# Mutating a nanobody against a YCII-related domain-containing protein

The target was the YCII-related domain-containing protein from Propylenella binzhouense.

Target sequence: MEIPVAELDVEKERARRAAEGMRLYMVFMEPREGAGDRSAIRGEHFAFVNALEHSGRLVAGGPLVDEASGKVLGRGVFILRGASLGEVEAIMREEPFHRNGFRDIVVHAWRLAEGELLSLLRDREPEA

Starting nanobody sequence: EVQLVESGGGLVQAGGSLRLSCVASGILLDKSSMAWYRQPPGNERDWVATILPAATLYADSVKGRFTVSRDNAKNTLYLQMNSLEPEDTATYYCWDGRNQIWGQGTLVTVSS

Folding the sequences together gives this model.
């Protein structure tokens, strides 16, 4: 006699994960075509990333890489904490490469619902 | 030539308040990312706060106690420090991200 699988409700499980998952924000950054030399604002960019990190907002970040070529394509991803999508979008509008016309930025609400990163982040966050 | 000059530091008792100033020349504050850092005695320089044209970010250790503001007419960045604790003792520096220039610093000492 097989154990029934009919009790798995995919839509209920998706809803549970969205409701109970850790509230994070995925930020995708794409270079703008024809933007020119951005070296003058590189210092501002790194200071901005440092501020995200030391304000407790930066969970993870890094460049997207083309594995076939090994090249860094000027695209990147941040994973951020924030109070709302609107708050994170407002902060990211001030990101220096974006503000100066070198990158486009898109922010998505993301619910981290499973996996090793979730366990690690919850272990580090004391409950008030 | 960009120049940053901090002032307003001094000795204050725990629980007290101070306001630091950073007067900038050679840049427009409304166009630059500006920040406050601090260096406690014998320690590395730590980030305190960053002001952007439409956002301000704070280190967790100062949230709710410190406020950054600016006066564009005077080209001056401020750091209002309230509820000061002995751990806030440090030399405070303002920093211009566009040109990566530091001021000379102003010393804040918080006594118990």
């Amino acid at each position: 006699m097989e154990i029934p699988v009919a009790e798995l409700d995919v839509e209920k499980e998706r809803a549970r994960r969205a409701a109970e998952g850790m509230r994070l924000y995925m930020v995708f950054m794409e270079p703008r075509e024809g933007a020119g030399d951005r070296s003058a604002i590189r210092g501002e960019h790194f200071a901005f990333v440092n501020a995200l990190e030391h304000s407790g907002r930066l969970v993870a970040g890094g460049p997207l890489v083309d594995e076939a070529s090994g090249k860094v394509l000027g695209r990147g991803v941040f994973i951020l904490r924030g109070a709302s999508l609107g708050e994170v979008e407002a902060i990211m509008r001030e990101e220096p490469f974006h503000r100066n016309g070198f990158r486009d930025i898109v922010v998505h609400a993301w619910r981290l619902a499973e996996g090793e990163l979730l366990s690690l982040l919850r272990d580090r966050e004391p409950e008030a | 030539e960009v120049q940053l000059v901090e002032s307003g530091g001094g000795l204050v008792q725990a629980g007290g308040s101070l306001r630091l100033s950073c007067v900038a020349s050679g840049i427009l504050l409304d166009k630059s990312s500006m920040a406050w850092y601090r260096q406690p005695p014998g320690n590395e320089r730590d980030w305190v706060a960053t002001i952007l044209p439409a956002a301000t970010l704070y280190a967790d250790s100062v949230k709710g106690r410190f406020t950054v503001s600016r006066d564009n007419a005077k080209n001056t960045l401020y750091l209002q420090m309230n509820s000061l604790e002995p751990e806030d003792t440090a030399t405070y520096y303002c920093w211009d991200g566009r040109n990566q220039i530091w001021g000379q610093g102003t010393l804040v000492t918080v006594s118990s």

All structures here were modeled, so every effect on binding is a prediction rather than a measurement.

Round 1. The mutation p.Gly97Tyr, in the nanobody's CDR3 (numbered sequentially along the chain), ranked worse than the starting sequence, which remained the parent sequence. It put a large aromatic ring where there had been no side chain. Neither version could be placed reliably on the target, so contacts could not explain the difference.

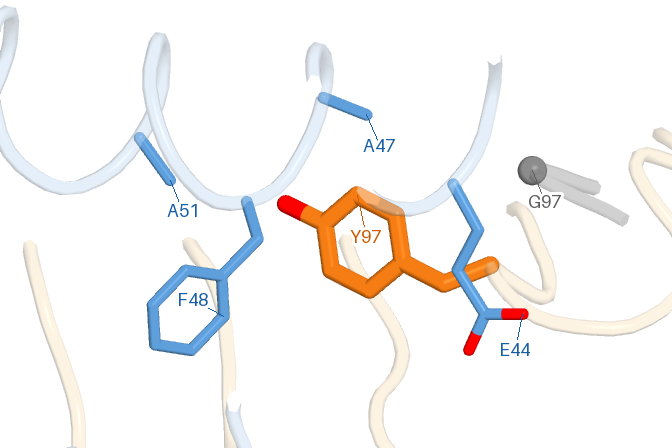
Close-up of p.Gly97Tyr, with the old side chain in gray, the new one in orange, and target Glu44, Ala47, Phe48 and Ala51 in blue. Throughout, dashed lines are the polar contacts of just the one model drawn; only those that persist from model to model count as bonds in the text.

Round 2. In CDR2, p.Thr50Tyr had a positive predicted effect and was carried forward. The previously uncertain complex now took on a defined arrangement. Tyr50 lay against target Ala47, Phe48 and Ala51 and hydrogen-bonded to the backbone of target Glu44. Tyrosine probably suited this helix because its ring could cover a nonpolar patch beyond threonine's reach while its hydroxyl found a polar partner.

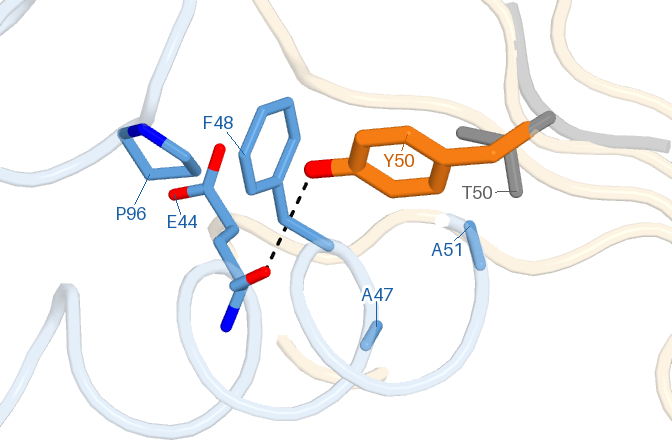
The p.Thr50Tyr site with target Glu44, Ala47, Phe48, Ala51 and Pro96.

Round 3. With p.Gly97Ala, the design ranked better and became the parent sequence. Glycine had only grazed target Glu44, whereas alanine rested against it. The backbone of binder Ala54 gained a hydrogen bond to target Glu94, while that of binder Ser33 lost one to Glu44. A methyl group may have filled a space too small for tyrosine, although tyrosine was tried in a different background.

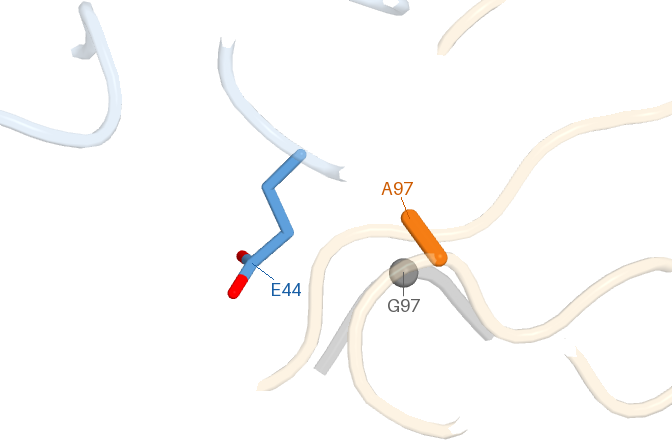
The p.Gly97Ala site beside target Glu44.

Round 4. The predicted effect of p.Ser33Val, in CDR1, was strongly negative, and serine stayed. It had leaned on target Glu44 and hydrogen-bonded to both Glu44 and Arg99; with valine, the model found no dependable binding arrangement. Losing the hydroxyl probably removed polar links on which this particular parent sequence relied.

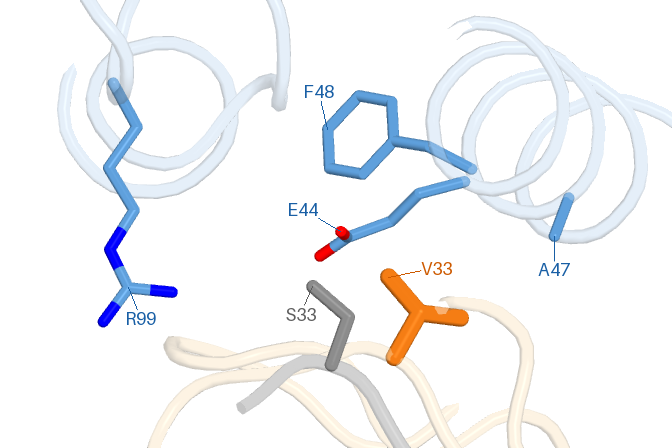
View of p.Ser33Val with target Glu44, Ala47, Phe48 and Arg99.

Round 5. The CDR3 mutation p.Arg98Lys ranked far worse and was dropped. Despite lying near the like-charged target Arg99, binder Arg98 had pressed against target Ile41 and Glu44, formed a salt bridge with Glu44 and hydrogen-bonded to Asn100. Lysine preserved the charge, yet the nanobody's placement became uncertain. This suggested a need for arginine's broad guanidinium group, which can bond in several directions at once.

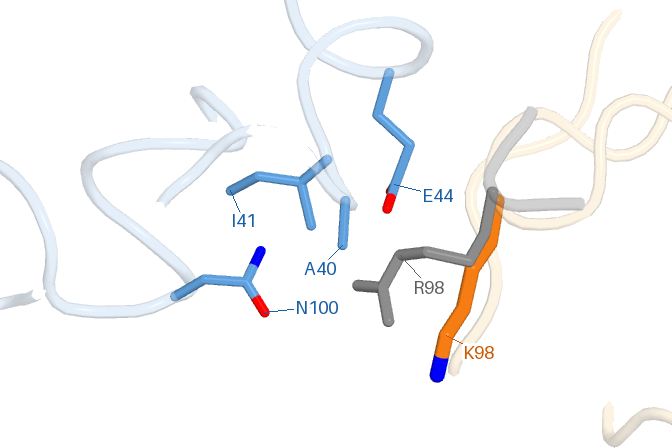
View of p.Arg98Lys with target Ala40, Ile41, Glu44 and Asn100.

Round 6. For p.Pro53Tyr, in CDR2, the predicted effect was negative, leaving the parent sequence unchanged. Proline had sat against target Arg99; tyrosine instead met target Glu94 and made a backbone hydrogen bond to it. Binder Tyr50 lost its hydrogen bond, binder Ala54 lost its packing with Glu94, and binder Leu57 moved from target Ile91 to target Leu52. Removing the rigid proline may have shifted the loop.

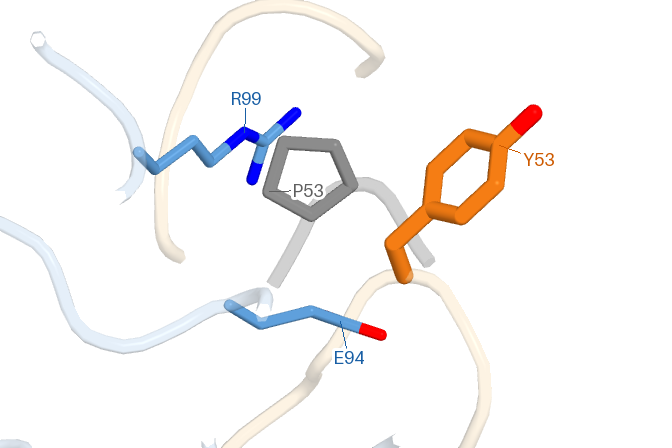
Close-up of p.Pro53Tyr with target Glu94 and Arg99.

Round 7. Nearby, p.Ala55Leu ranked worse and was not kept. Alanine had brushed target Glu94, while leucine made fuller contact with both Ile91 and Glu94. However, binder Asp60 lost its contact with target Ser55, and binder Lys63 lost its hydrogen bond to that residue's backbone. The local gain apparently came at a cost elsewhere.

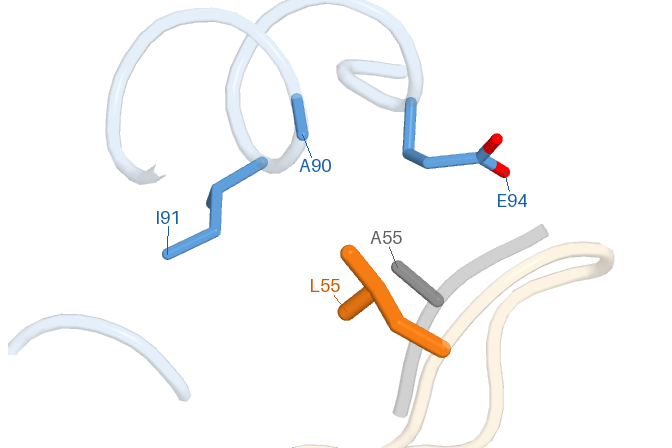
The p.Ala55Leu site with target Ala90, Ile91 and Glu94.

Round 8. Introducing p.Pro53Leu gave a negative predicted effect, so proline remained. Like tyrosine, leucine traded target Arg99 for packing and a backbone hydrogen bond with Glu94. Again the binder lost Tyr50's hydrogen bond, Ala54's packing with Glu94 and Leu57's contact with target Ile91. Such similar changes from different side chains pointed to the loss of proline as the cause in this background.

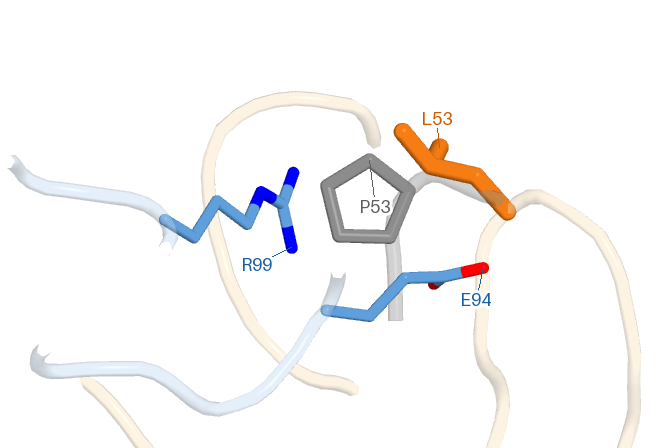
Close-up of p.Pro53Leu with target Glu94 and Arg99.

Round 9. A design carrying p.Trp95Tyr in CDR3 ranked worse and was set aside. Tryptophan had covered target Ala47, but tyrosine kept no consistent contact, perhaps because its smaller ring fell short. Binder Ala54 also lost its backbone hydrogen bond to target Glu94, and binder Asp60 came away from target Ser55.

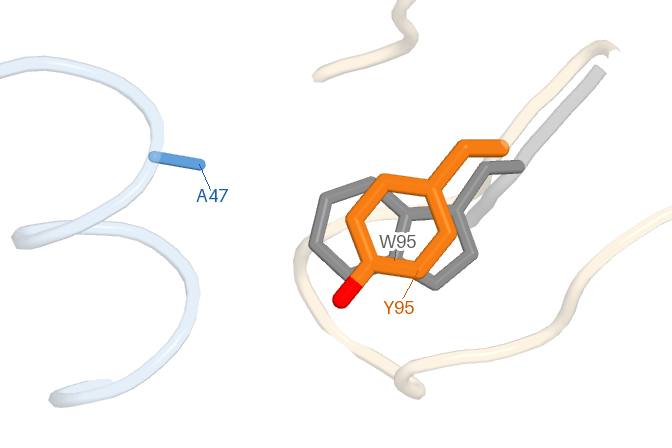
The p.Trp95Tyr site beside target Ala47.

Round 10. The effect predicted for p.Ala59Pro, in CDR2, was negative, and alanine was retained. Alanine had skimmed target His54, and proline made similarly faint contact with His54 and Ser55. Binder Asp60 and Lys63, however, both lost their hold on Ser55, possibly because proline constrained the backbone leading to them.

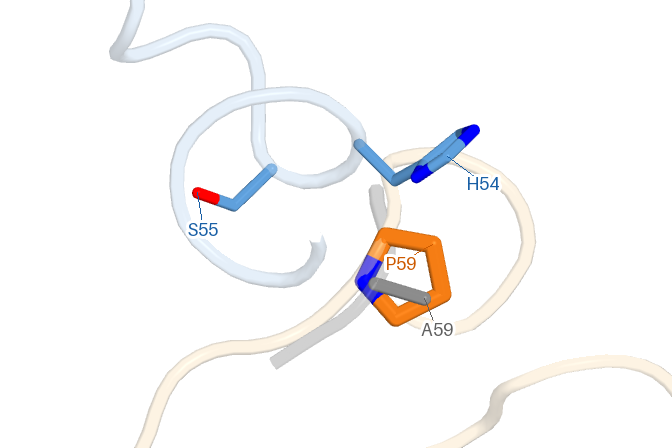
View of p.Ala59Pro with target His54 and Ser55.

Round 11. The combination p.Ser33Val + p.Leu52Tyr + p.Ala55Leu ranked far worse and was discarded. In the parent sequence, Ser33 had bonded to target Glu44 and Arg99, Leu52 had nestled against target Phe48 and Glu94, and Ala55 had just reached Glu94. The variant had no trustworthy placement. Val33 and Leu55 had each been unfavorable alone, so the result said little about Tyr52.

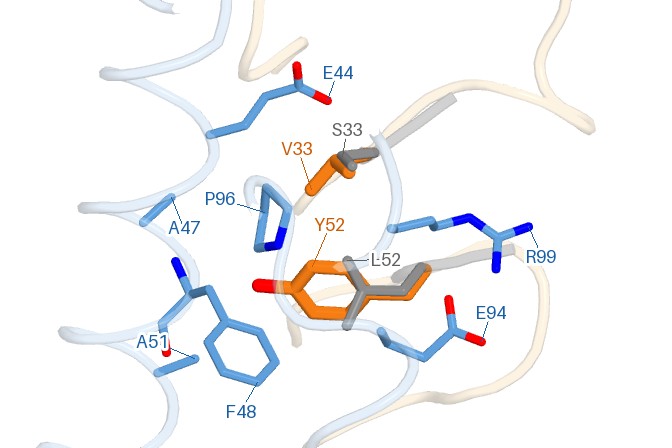
View of p.Ser33Val + p.Leu52Tyr with target Glu44, Ala47, Phe48, Ala51, Glu94, Pro96 and Arg99.

Round 12. The combination p.Ser33Val + p.Leu52Tyr + p.Pro53Tyr ranked better and became the parent sequence. Val33 stayed against target Glu44 without serine's hydrogen bonds. Tyr52 exchanged leucine's contacts with target Phe48 and Glu94 for Pro96, Arg99 and a hydrogen bond to Asn100, while Tyr53 lay against Arg99 as proline had. Binder Tyr50 lost its hydrogen bond, and Ala54 lost both its bond and packing with Glu94. Val33 and Tyr53 had each ranked worse alone, so the mutations appeared interdependent, and none could take sole credit.

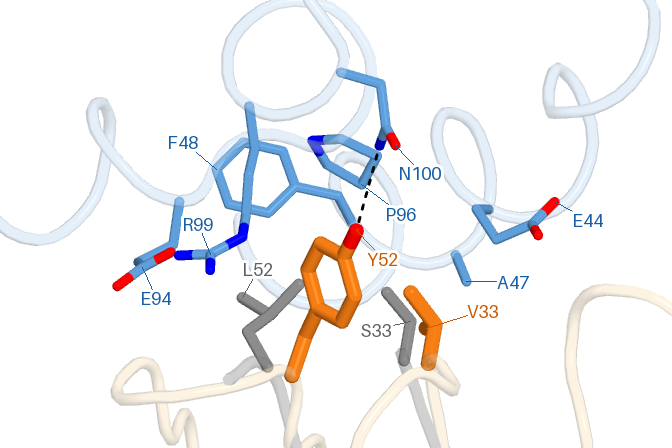
View of p.Ser33Val + p.Leu52Tyr with target Glu44, Ala47, Phe48, Glu94, Pro96, Arg99 and Asn100.

Round 13. Together, p.Tyr52Pro + p.Tyr58Phe + p.Ala59Gln had a strongly negative predicted effect and were rejected. The complex could no longer be modeled with confidence. Binder Tyr58 and Ala59 had only grazed target His54 and Ser55, whereas Tyr52 had engaged target Pro96, Arg99 and Asn100. Losing that tyrosine was a plausible cause, though this round did not isolate it.

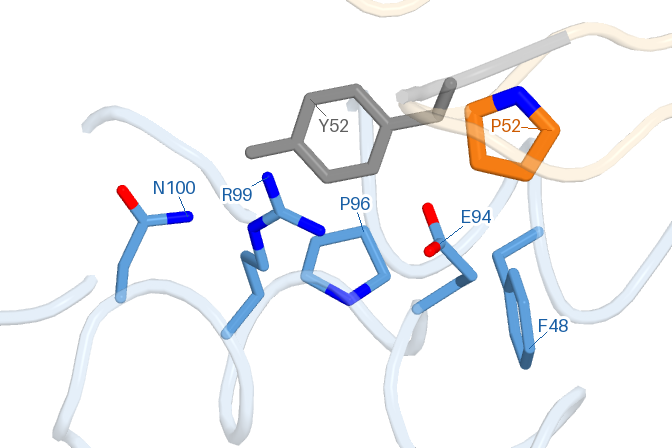
Close-up of p.Tyr52Pro with target Phe48, Glu94, Pro96, Arg99 and Asn100.

Round 14. In CDR1, p.Ser32His produced a positive predicted effect and joined the parent sequence. Serine had made no lasting contact, and histidine touched target Glu44 only lightly. Meanwhile, binder Val33 gained a backbone hydrogen bond to Glu44, and binder Ala54 settled back against target Glu94. The benefit may therefore have been indirect, arising from how the loops sat.

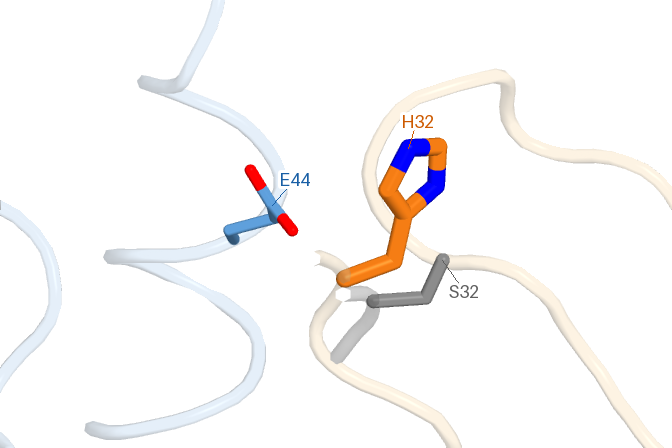
The p.Ser32His site beside target Glu44.

Round 15. On its own, p.Tyr58Phe left the ranking about the same and was not adopted. Either ring only brushed target His54 and Ser55, suggesting that the hydroxyl contributed little.

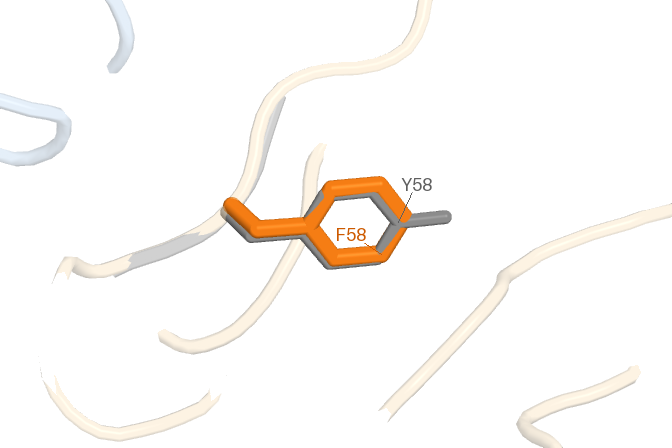
Close-up of p.Tyr58Phe, with no target residue near enough to draw.

Round 16. With p.Tyr52Val, the design ranked far worse, so tyrosine stayed. Tyr52 had spanned target Glu94, Pro96 and Arg99 and hydrogen-bonded to Asn100; valine contacted Phe48 and Glu94. Binder Tyr53 picked up Glu94, Pro96 and the Asn100 bond, while binder Tyr50 lost Phe48. This rearrangement apparently could not replace a long, polar-tipped ring at position 52.

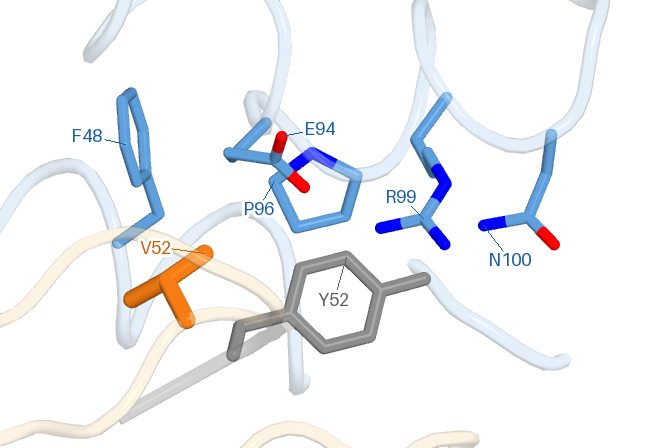
View of p.Tyr52Val with target Phe48, Glu94, Pro96, Arg99 and Asn100.

Round 17. The predicted effect of p.Tyr58Thr was roughly neutral, and the parent sequence stood. Like tyrosine, threonine scarcely reached target His54 and Ser55. Binder Leu57 gained contact with target Leu52, and binder Asp60 with Ser55, without evident benefit. Position 58 seemed tolerant because it lay at the rim of the interface.

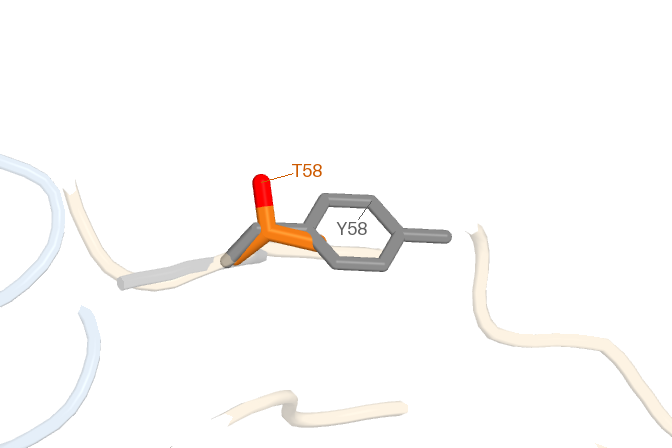
Close-up of p.Tyr58Thr, with no target residue close enough to show.

The best design came from round 14 and carried p.Ser32His + p.Ser33Val + p.Thr50Tyr + p.Leu52Tyr + p.Pro53Tyr + p.Gly97Ala. It ranked far better than the start and had a confidently predicted interface.

Final nanobody sequence: EVQLVESGGGLVQAGGSLRLSCVASGILLDKHVMAWYRQPPGNERDWVAYIYYAATLYADSVKGRFTVSRDNAKNTLYLQMNSLEPEDTATYYCWDARNQIWGQGTLVTVSS

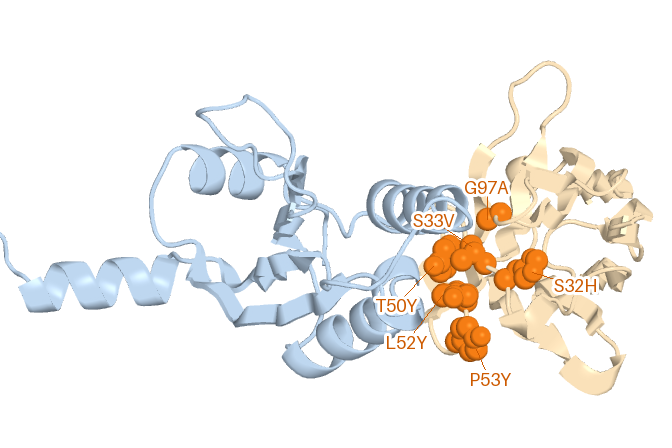
The whole final complex, with the target in pale blue, the binder in pale orange and side chains that differ from the start as orange spheres.

For this target, the predictions favored aromatic side chains over two helical patches. On one, binder Tyr50 covered target Ala47, Phe48 and Ala51, flanked by binder Trp95 and framework Trp47. On the other, binder Tyr52 spanned target Glu94, Pro96 and Arg99 and bonded to Asn100, with binder Tyr53 alongside. Around target Glu44, they favored arginine at binder position 98 for a salt bridge, a small alanine at 97 and histidine at 32. Binder Ala54 and Ala55 supplied compact contacts with Glu94, and binder Lys63 bonded to the backbone of target Ser55.

The predictions argued against lysine at binder position 98, a smaller ring at 95, valine at 52, leucine at 53 or 55, and proline at 59, while position 58 tolerated both replacements tried. Val33 and Tyr53 were favored only as a set with Tyr52, and each ranked worse when introduced alone.